Researcher: The binder covers a largely helical surface of Exportin-4, where a hydrophobic stretch is bordered by charged side chains.

The target sequence is: MMAAALGPPEVIAQLENAAKVLMAPPSMVNTEQRQHAEHIFLSFRKSKSPFAVCKHILETSKVDYVLFQAATAIMEAVVREWILLEKASIESLRTFLLTYVLQRPHKLWPVQFSLHC

The starting minibinder, 88 residues long, is: GDDEDDEEDDEEKEEKLKSFRKILKRQLKTLLNLREILEKQIEDSEDEEDKEILRMLLRLLEGLIRFVRQKLRNVDRKIERLEEEEDD

A model of the two together, with the target as the first chain:
């Protein structure tokens, strides 16, 4: 199965389907389906996926776990390489965060889990 | 895989939940390490604009930690129930 040429809409659909498998009641998914879904997310986290892919996911997906994974991937990349980032990259990141975190905090974190604190 | 198998779904449920738990535990550990690094980056930064960006990242990171912890609590309780039923 070769997915190296998937564009952003196919990547988002793939991640959203994987999230449904991971979040589904256990009676609806078997072990192999879960392992495959896990692998899809692990591969996404390990890919050299640029901020552009994660930005597109954050703009397009409505699935909490997918948004969570995209935000986590950005966080890992930024924190790991913060000291090495050029100013232009930092400014792009700032614009991204202001656009998607401050304008739409509900989209980036499922508000539901904070309602049940 | 049991021969009677309605309860067999419970064994597969437990296995799936344990696999998901491992994923979540690795993610939580990663997020906690990132928080430590990010807090230090905030303190070390001399640029107020950079600090604001890092603080926004910290708020996002804290939300991610809460999300994972909530999922872990749910998964752990489900596994515990299934293990007790299985150990009869």
């Amino acid at each position: 199965m070769m997915a190296a040429a998937l564009g952003p809409p196919e990547v988002i659909a793939q991640l959203e389907n994987a999230a449904k498998v991971l979040m589904a009641p256990p009676s609806m998914v078997n072990t192999e389906q879960r392992q495959h879904a896990e692998h899809i997310f692990l591969s996404f986290r390990k890919s050299k996926s640029p901020f552009a892919v994660c930005k597109h996911i954050l703009e397009t997906s409505k699935v909490d776990y997918v948004l969570f994974q995209a935000a986590t991937a950005i966080m890992e990349a930024v924190v790991r390489e913060w000291i090495l980032l050029e100013k232009a990259s930092i400014e792009s990141l700032r614009t991204f965060l202001l656009t998607y975190v401050l304008q739409r905090p509900h989209k980036l974190w499922p508000v539901q889990f904070s309602l049940h604190c | 895989g049991d021969d009677e198998d309605d309860e067999e779904d419970d064994e597969e449920k437990e296995e799936k939940l344990k696999s998901f738990r491992k994923i979540l535990k690795r993610q939580l550990k990663t997020l906690l390490n990132l928080r430590e690094i990010l807090e230090k980056q905030i303190e070390d930064s001399e640029d107020e604009e950079d600090k604001e960006i890092l603080r926004m990242l910290l708020r996002l990171l804290e939300g991610l930690i809460r999300f994972v912890r909530q999922k872990l609590r749910n998964v752990d309780r489900k596994i515990e129930r299934l293990e007790e039923e299985e150990d009869d």

Modeller: It lays two helices across that surface. All structures and binding outcomes here are computed from models of the complex, not measured. Each trial alters the incumbent, the best binder so far.

Researcher: Binder Leu60 touches target Ala71, Met75 and Trp109, and binder Leu61 also meets Met75. Is binding lost with Leu60Met/Leu61Phe?

Modeller: Yes, predicted binding declines sharply. No reliable bound arrangement emerges, so there are no new contacts to read. The rigid phenyl ring may crowd target Met75, but the replacements cannot be judged separately.

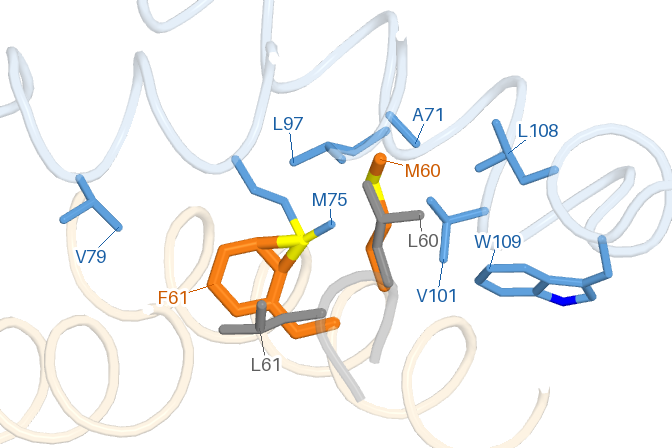
Leu60Met/Leu61Phe near target Ala71, Met75 and Trp109, with old side chains gray, new ones orange and target residues blue. Each close-up shows one of several predicted models, with close polar atoms joined by dashes; some don't hold up in repeat predictions, and the text doesn't count them.

Researcher: Binder Gln41 hydrogen-bonds to the backbone of target Val79, while binder Ile53 rests against target Trp82, Leu93 and Arg94. Does Gln41Val/Ile53Val improve binding?

Modeller: No, it makes predicted binding worse. Binder Val41 reaches target Trp82 but cannot form the hydrogen bond, and the shorter Val53 loses that tryptophan. Either loss could contribute.

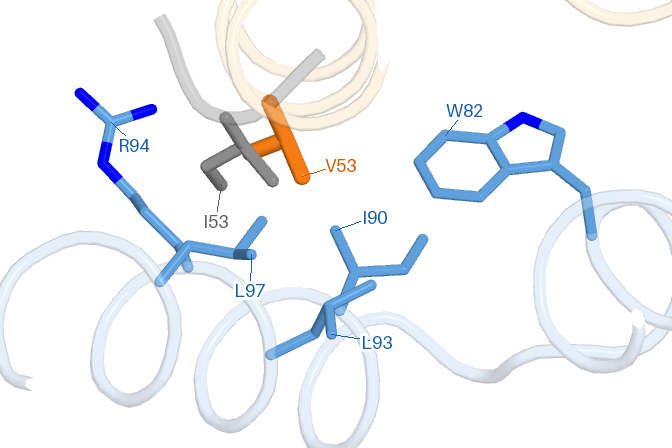
Ile53Val beside target Trp82, Leu93 and Arg94.

Researcher: Binder Gln27 and Leu31 touch target Phe68. Binder Gln27 and Gln41 hydrogen-bond to target Gln69 and Val79 respectively, and binder Arg59 has no lasting partner. Would Gln27Glu/Leu31Ile/Gln41Asn/Arg59Glu be worth keeping?

Modeller: No, predicted binding falls steeply. The binder cannot be placed with confidence, so contacts offer no explanation.

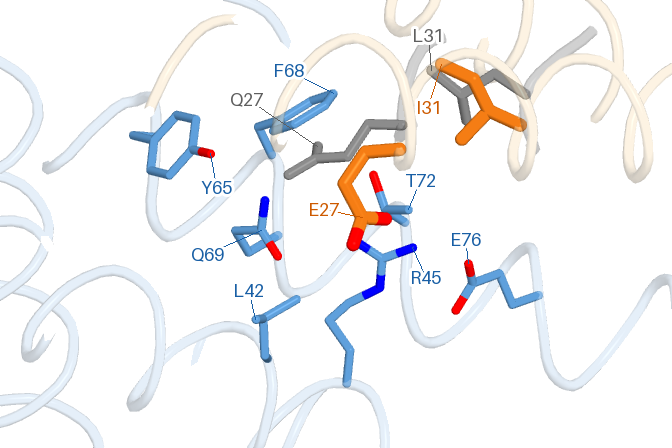
Gln27Glu/Leu31Ile laid onto the earlier design's pose, near target Arg45, Phe68 and Gln69.

Researcher: Binder Lys16 hydrogen-bonds to the target backbone at Pro26 and Val29. The binder's Phe20 meets target Met23, its Thr30 grazes target Arg45 and Glu76, and its Leu57 lies against target Met75, Val78 and Leu97. How does Lys16Gln/Phe20Met/Thr30Ser/Leu57Lys affect the bound state?

Modeller: The modelled bound state is destabilised, and the binder sits differently. Its Gln16 meets target Met23, its Met20 meets target Phe68, and its Ser30 is unengaged. Binder Lys57 lies by target Leu85, Ile90 and Trp82, hydrogen-bonding to the tryptophan's backbone. The cost of burying a charge may help drive the shift.

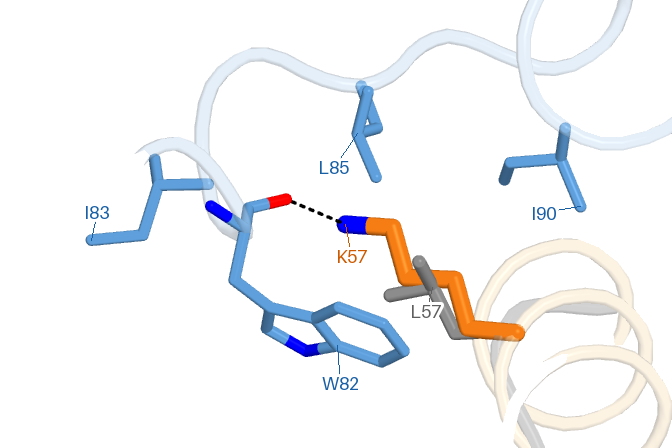
Leu57Lys with the old binder laid onto the new pose, near target Trp82, Leu85 and Ile90.

Researcher: Binder Gln27 contacts target Phe68 and Gln69, and binder Leu54 touches target Trp82. Compared with the incumbent, does Gln27Glu/Leu54Phe bind better?

Modeller: Yes, predicted binding improves greatly, and this becomes the incumbent. Binder Glu27 keeps the glutamine's contacts and adds a salt bridge to target Arg45, while binder Phe54 sets an aromatic ring against target Trp82. Both plausibly help. Gln27Glu also belonged to an earlier losing set, so its companions matter.

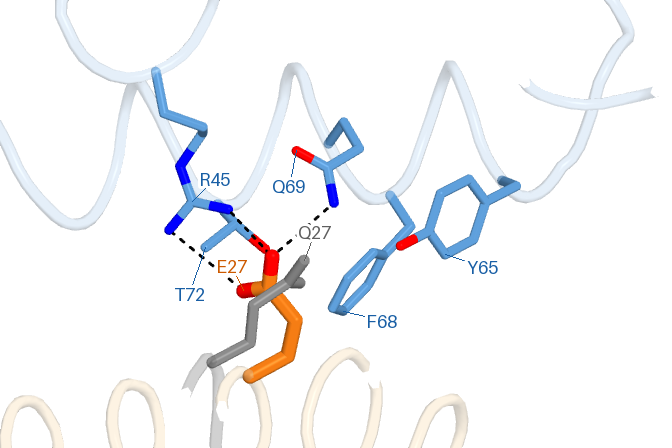
Gln27Glu among target Arg45, Phe68 and Gln69.

Researcher: Binder Ile23 leans on target Glu38, one helical turn from the bridge that binder Glu27 makes. Is binding lost with Ile23Glu/Glu27Asp?

Modeller: Yes, computed binding declines heavily. Binder Asp27 retains the same partners, but Glu23 puts negative charge beside target Glu38, which loses its salt bridge to binder Arg26. Repulsion is the likeliest cause.

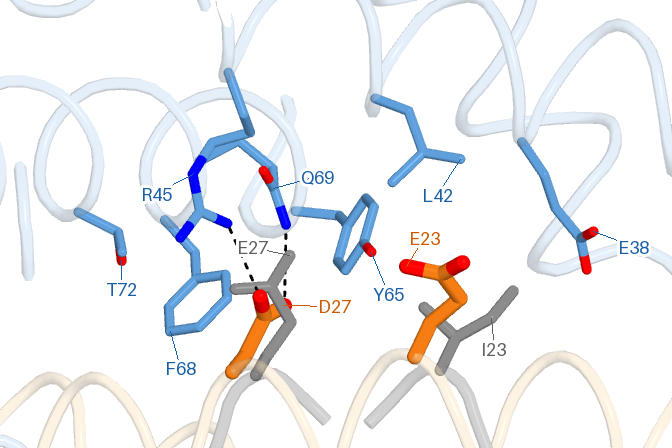
Ile23Glu/Glu27Asp near target Glu38, Arg45 and Gln69.

Researcher: On the second helix, binder Leu64 touches target Phe68 and Ala71, and binder Val68 shares that phenylalanine. Does Leu64Asn/Val68Tyr improve binding?

Modeller: No, binding is predicted to worsen. Both still meet target Phe68, with Asn64 hydrogen-bonding to target Thr72 and Tyr68 reaching target Tyr65. Binder Glu52 also pairs with target Arg94. However, binder Glu27 and Leu31 leave target Phe68, and binder Leu57 leaves target Met75. The polar gains apparently cannot repay the disturbed packing.

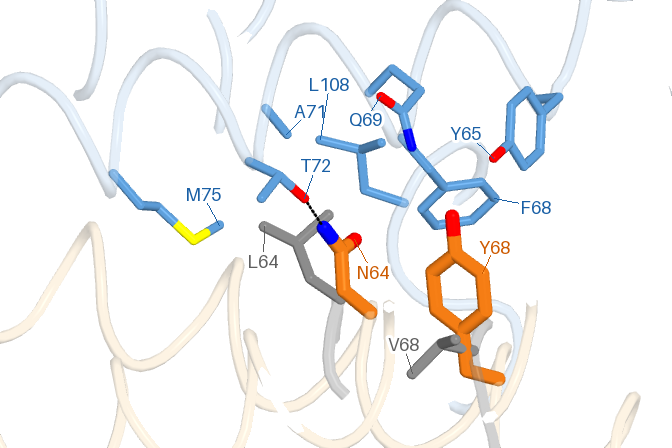
Leu64Asn/Val68Tyr around target Tyr65, Phe68 and Thr72.

Researcher: Binder Leu34 contacts target Met75, Glu76 and Val79, and binder Asp50 touches target Trp82. Would Leu34Ile/Asp50Thr be worth keeping?

Modeller: Not especially; predicted binding barely changes, and the incumbent stays. Binder Ile34 loses target Val79, while Thr50 keeps the tryptophan. A salt bridge forms from binder Glu52 to target Arg94 as the one from binder Arg26 to target Glu38 disappears, perhaps an even trade.

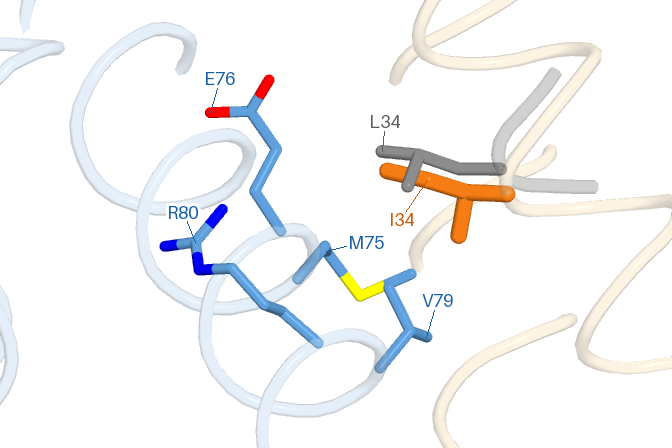
Leu34Ile beside target Met75, Glu76 and Val79.

Researcher: The binder's Glu12 and Leu38 only brush target Pro26 and Val79 respectively. Its Lys16 engages target Pro26, Val29 and Arg34, and its Phe67 covers target Asp64, Tyr65, Phe68 and Pro110. What does Glu12Ala/Lys16Leu/Leu38Phe/Phe67Trp do to the bound state?

Modeller: The modelled bound state is stabilised, and all four replacements enter the incumbent. The binder's Ala12 settles against target Pro26, its Leu16 keeps only target Arg34, and its Trp67 gives up target Pro110. Binder Phe38 covers target Met75 and Val79, and binder Leu64 gains target Met75 and Trp109, though binder Leu34 and Leu57 lose some packing. Better overall hydrophobic fit may explain it, with no single replacement isolated.

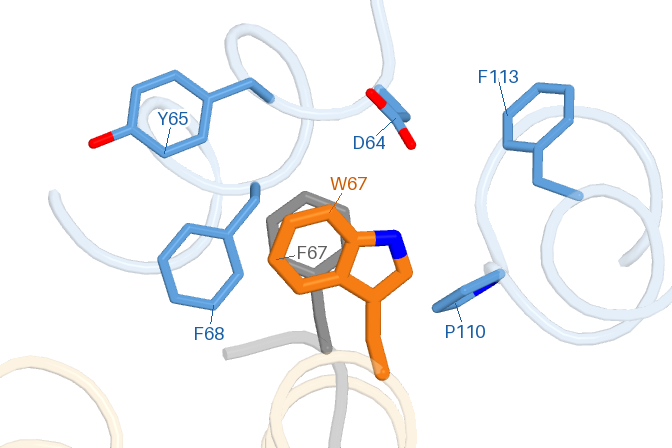
Phe67Trp near target Asp64, Tyr65, Phe68 and Pro110.

Researcher: Binder Phe54 now touches target Val78 and Trp82, while binder Arg66 has no regular contact. Does Phe54Trp/Arg66Gly bind better than the incumbent?

Modeller: No, predicted binding is on a par, so neither is kept. Binder Trp54 adds target Val79, but binder Leu34 loses target Met75, possibly cancelling the gain. Gly66 remains unengaged.

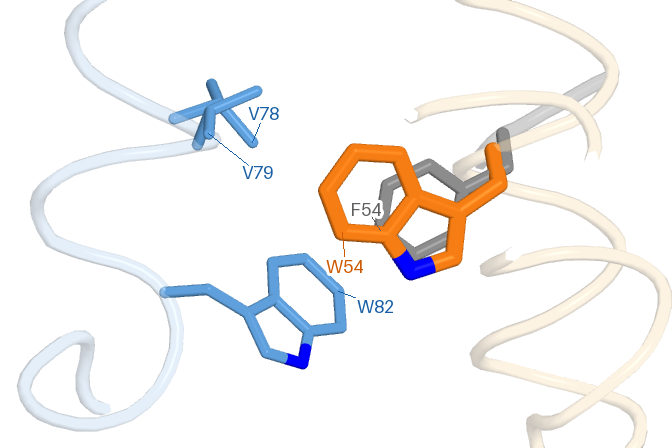
Phe54Trp beside target Val78, Val79 and Trp82.

Researcher: Binder Arg59 just grazes target Val101, and binder Arg66 remains free. Is binding lost with Arg59Ile/Arg66Lys?

Modeller: No, it is predicted to be preserved, and the incumbent stands. Binder Ile59 rests on target Val101, while Lys66 finds no partner. The added contact may be too peripheral to matter.

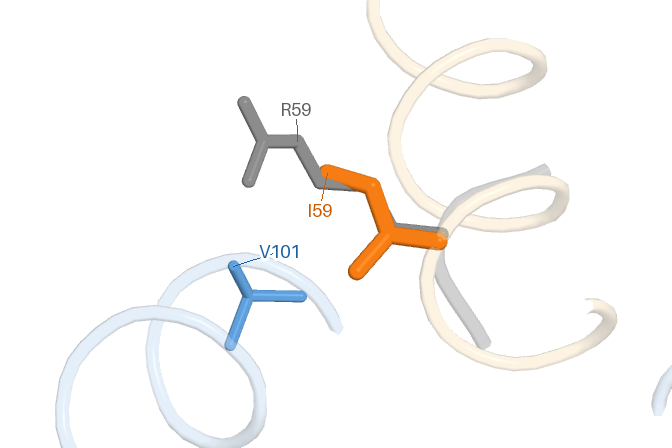
Arg59Ile next to target Val101.

Researcher: Binder Leu60 sits among target Ala71, Met75, Val101 and Trp109, and binder Lys71 forms a salt bridge with target Asp64. Does Leu60Glu/Lys71Arg improve binding?

Modeller: No, the prediction is roughly neutral, and neither is adopted. Binder Glu60 lies against target Leu108 and Trp109, Arg71 loses the bridge, and binder Met56 leaves target Leu97. Gains elsewhere may compensate: binder Asp50 pairs with target Arg94, and binder Gln41 and Ile53 reach target Ile83 and Leu98 respectively.

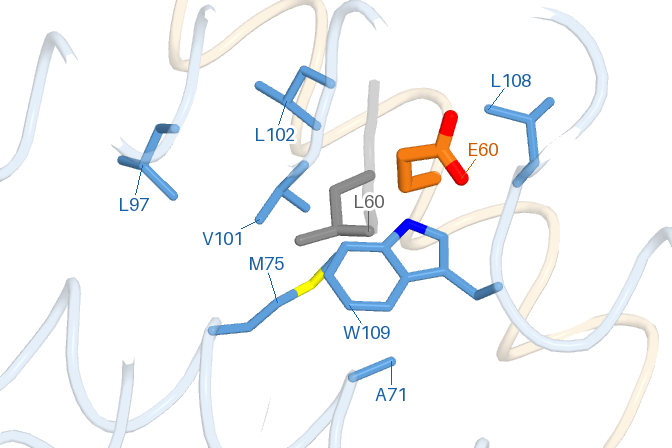
Leu60Glu among target Met75, Val101, Leu108 and Trp109.

Researcher: The binder's Lys13 skims target Pro26, its Leu31 meets target Phe68, its Lys71 pairs with target Asp64, and its Arg77 is unengaged. Would Lys13Glu/Leu31Tyr/Lys71Arg/Arg77Phe be worth keeping?

Modeller: No, expected binding declines. Binder Tyr31 hydrogen-bonds to target Thr72, Arg71 only brushes target Val111, Gln112 and Phe113, and binder Glu13 and Phe77 hold nothing steadily. Binder Leu64 loses target Ala71 and Trp109, and binder Trp67 loses target Asp64. Looser packing around target Phe68 seems a reasonable explanation.

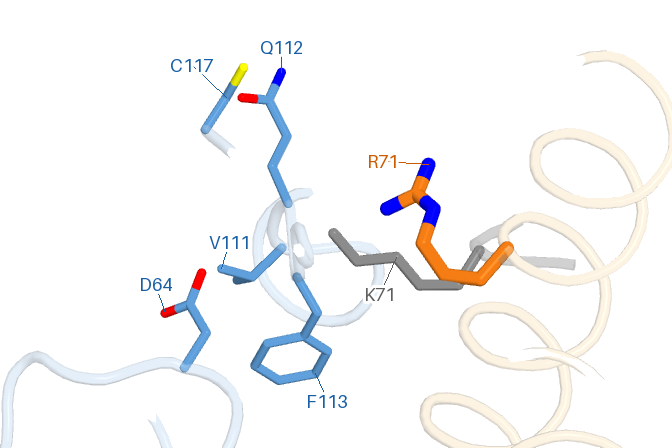
Lys71Arg near target Asp64, Val111, Gln112 and Phe113.

Researcher: The binder's Leu16 touches target Arg34, its Leu34 target Met75 and Glu76, its Leu57 target Val78 and Leu97, and its Leu61 target Met75. How would you characterise the bound state with Leu16Lys/Leu34Met/Leu57Trp/Leu61Phe?

Modeller: It is strongly destabilised in the prediction, with no dependable placement of the binder. Large rings may overfill the centre of the interface. Both sets containing Leu61Phe end this way, which is suggestive but does not isolate it.

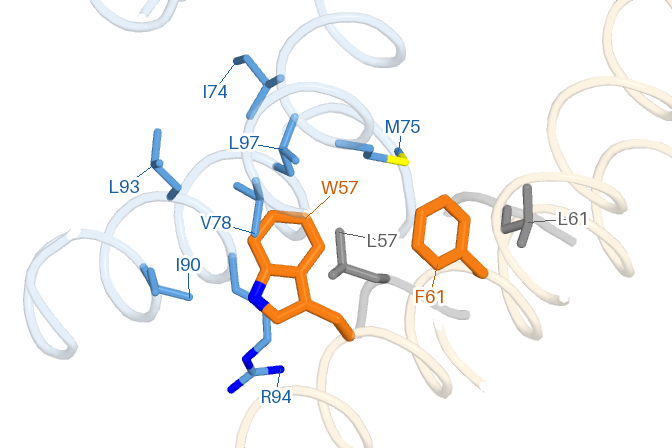
Leu57Trp/Leu61Phe near target Met75, Val78 and Leu97.

Researcher: Binder Phe20 touches target Met23 and Tyr65. Binder Ile37 and Phe38 share target Val79, the ring also reaching target Met75, and binder Glu49 pairs with target Arg94. Does Phe20Met/Ile37Leu/Phe38Leu/Glu49Phe bind better than the incumbent?

Modeller: No, predicted binding drops greatly. Binder Met20 loses target Tyr65 and binder Leu38 loses target Met75, although binder Leu34, Leu37 and Leu38 all touch target Val79. Binder Phe49 lies against target Ile90, Glu91 and Arg94 without a salt bridge. Losing both aromatic reach and a charge pair probably hurts.

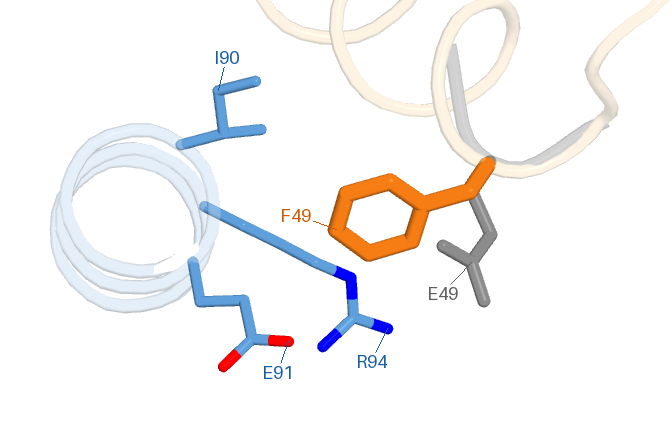
Glu49Phe beside target Ile90, Glu91 and Arg94.

Researcher: Binder Arg26 forms a salt bridge with target Glu38, and binder Phe38 covers target Met75 and Val79. Is binding lost with Arg26Gln/Phe38Trp?

Modeller: Yes, computed binding declines sharply. Binder Gln26 loses the bridge, while Trp38 keeps the same neighbours. That bridge also vanished with Leu34Ile/Asp50Thr at little cost, although another formed there, so the uncompensated loss, the larger ring or both may be responsible.

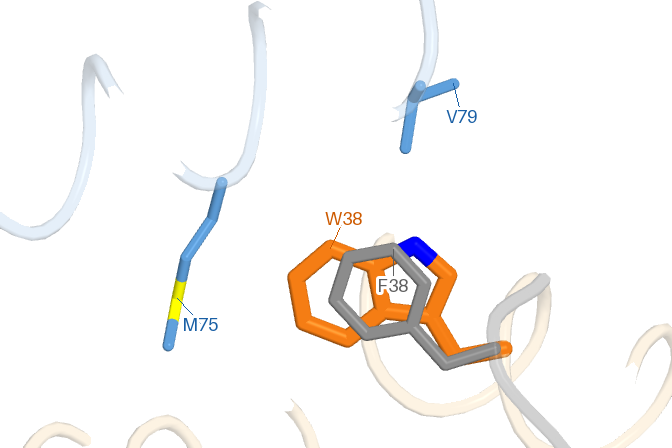
Phe38Trp against target Met75 and Val79.

Researcher: Which design is best overall?

Modeller: The one carrying Glu12Ala/Lys16Leu/Gln27Glu/Leu38Phe/Leu54Phe/Phe67Trp. It is predicted to bind far better than the start, with a confidently modelled interface.

Its sequence is: GDDEDDEEDDEAKEELLKSFRKILKRELKTLLNLREIFEKQIEDSEDEEDKEIFRMLLRLLEGLIRWVRQKLRNVDRKIERLEEEEDD

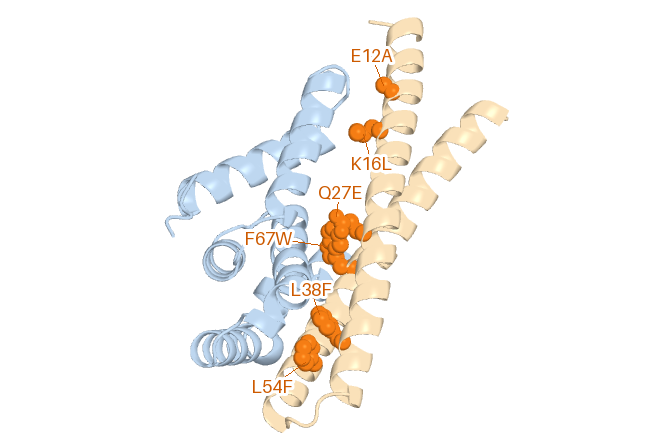
The whole final complex, target pale blue and binder pale orange, with side chains that differ from the start as orange spheres.

Researcher: What does this target want from a binder?

Modeller: The predictions favor hydrophobic cover over target Phe68, Met75, Val78, Val79, Trp82 and Leu97. The binder supplies it with aliphatic Leu31, Ile53, Leu57, Leu61, Leu64 and Val68, flanked by aromatic Phe20, Phe38, Phe54 and Trp67. Around this they favor complementary charges, with binder Glu27, Arg26 and Glu49 facing target Arg45, Glu38 and Arg94 respectively. Binder positions 59 and 66 appear permissive, and even 60 accepts glutamate in one setting.

They disfavor an acid at binder position 23, lysine at 57, a polar side chain at 64, and large rings at 31, 57, 61 or 68. Because every replacement comes with others, these preferences are inferences from combinations.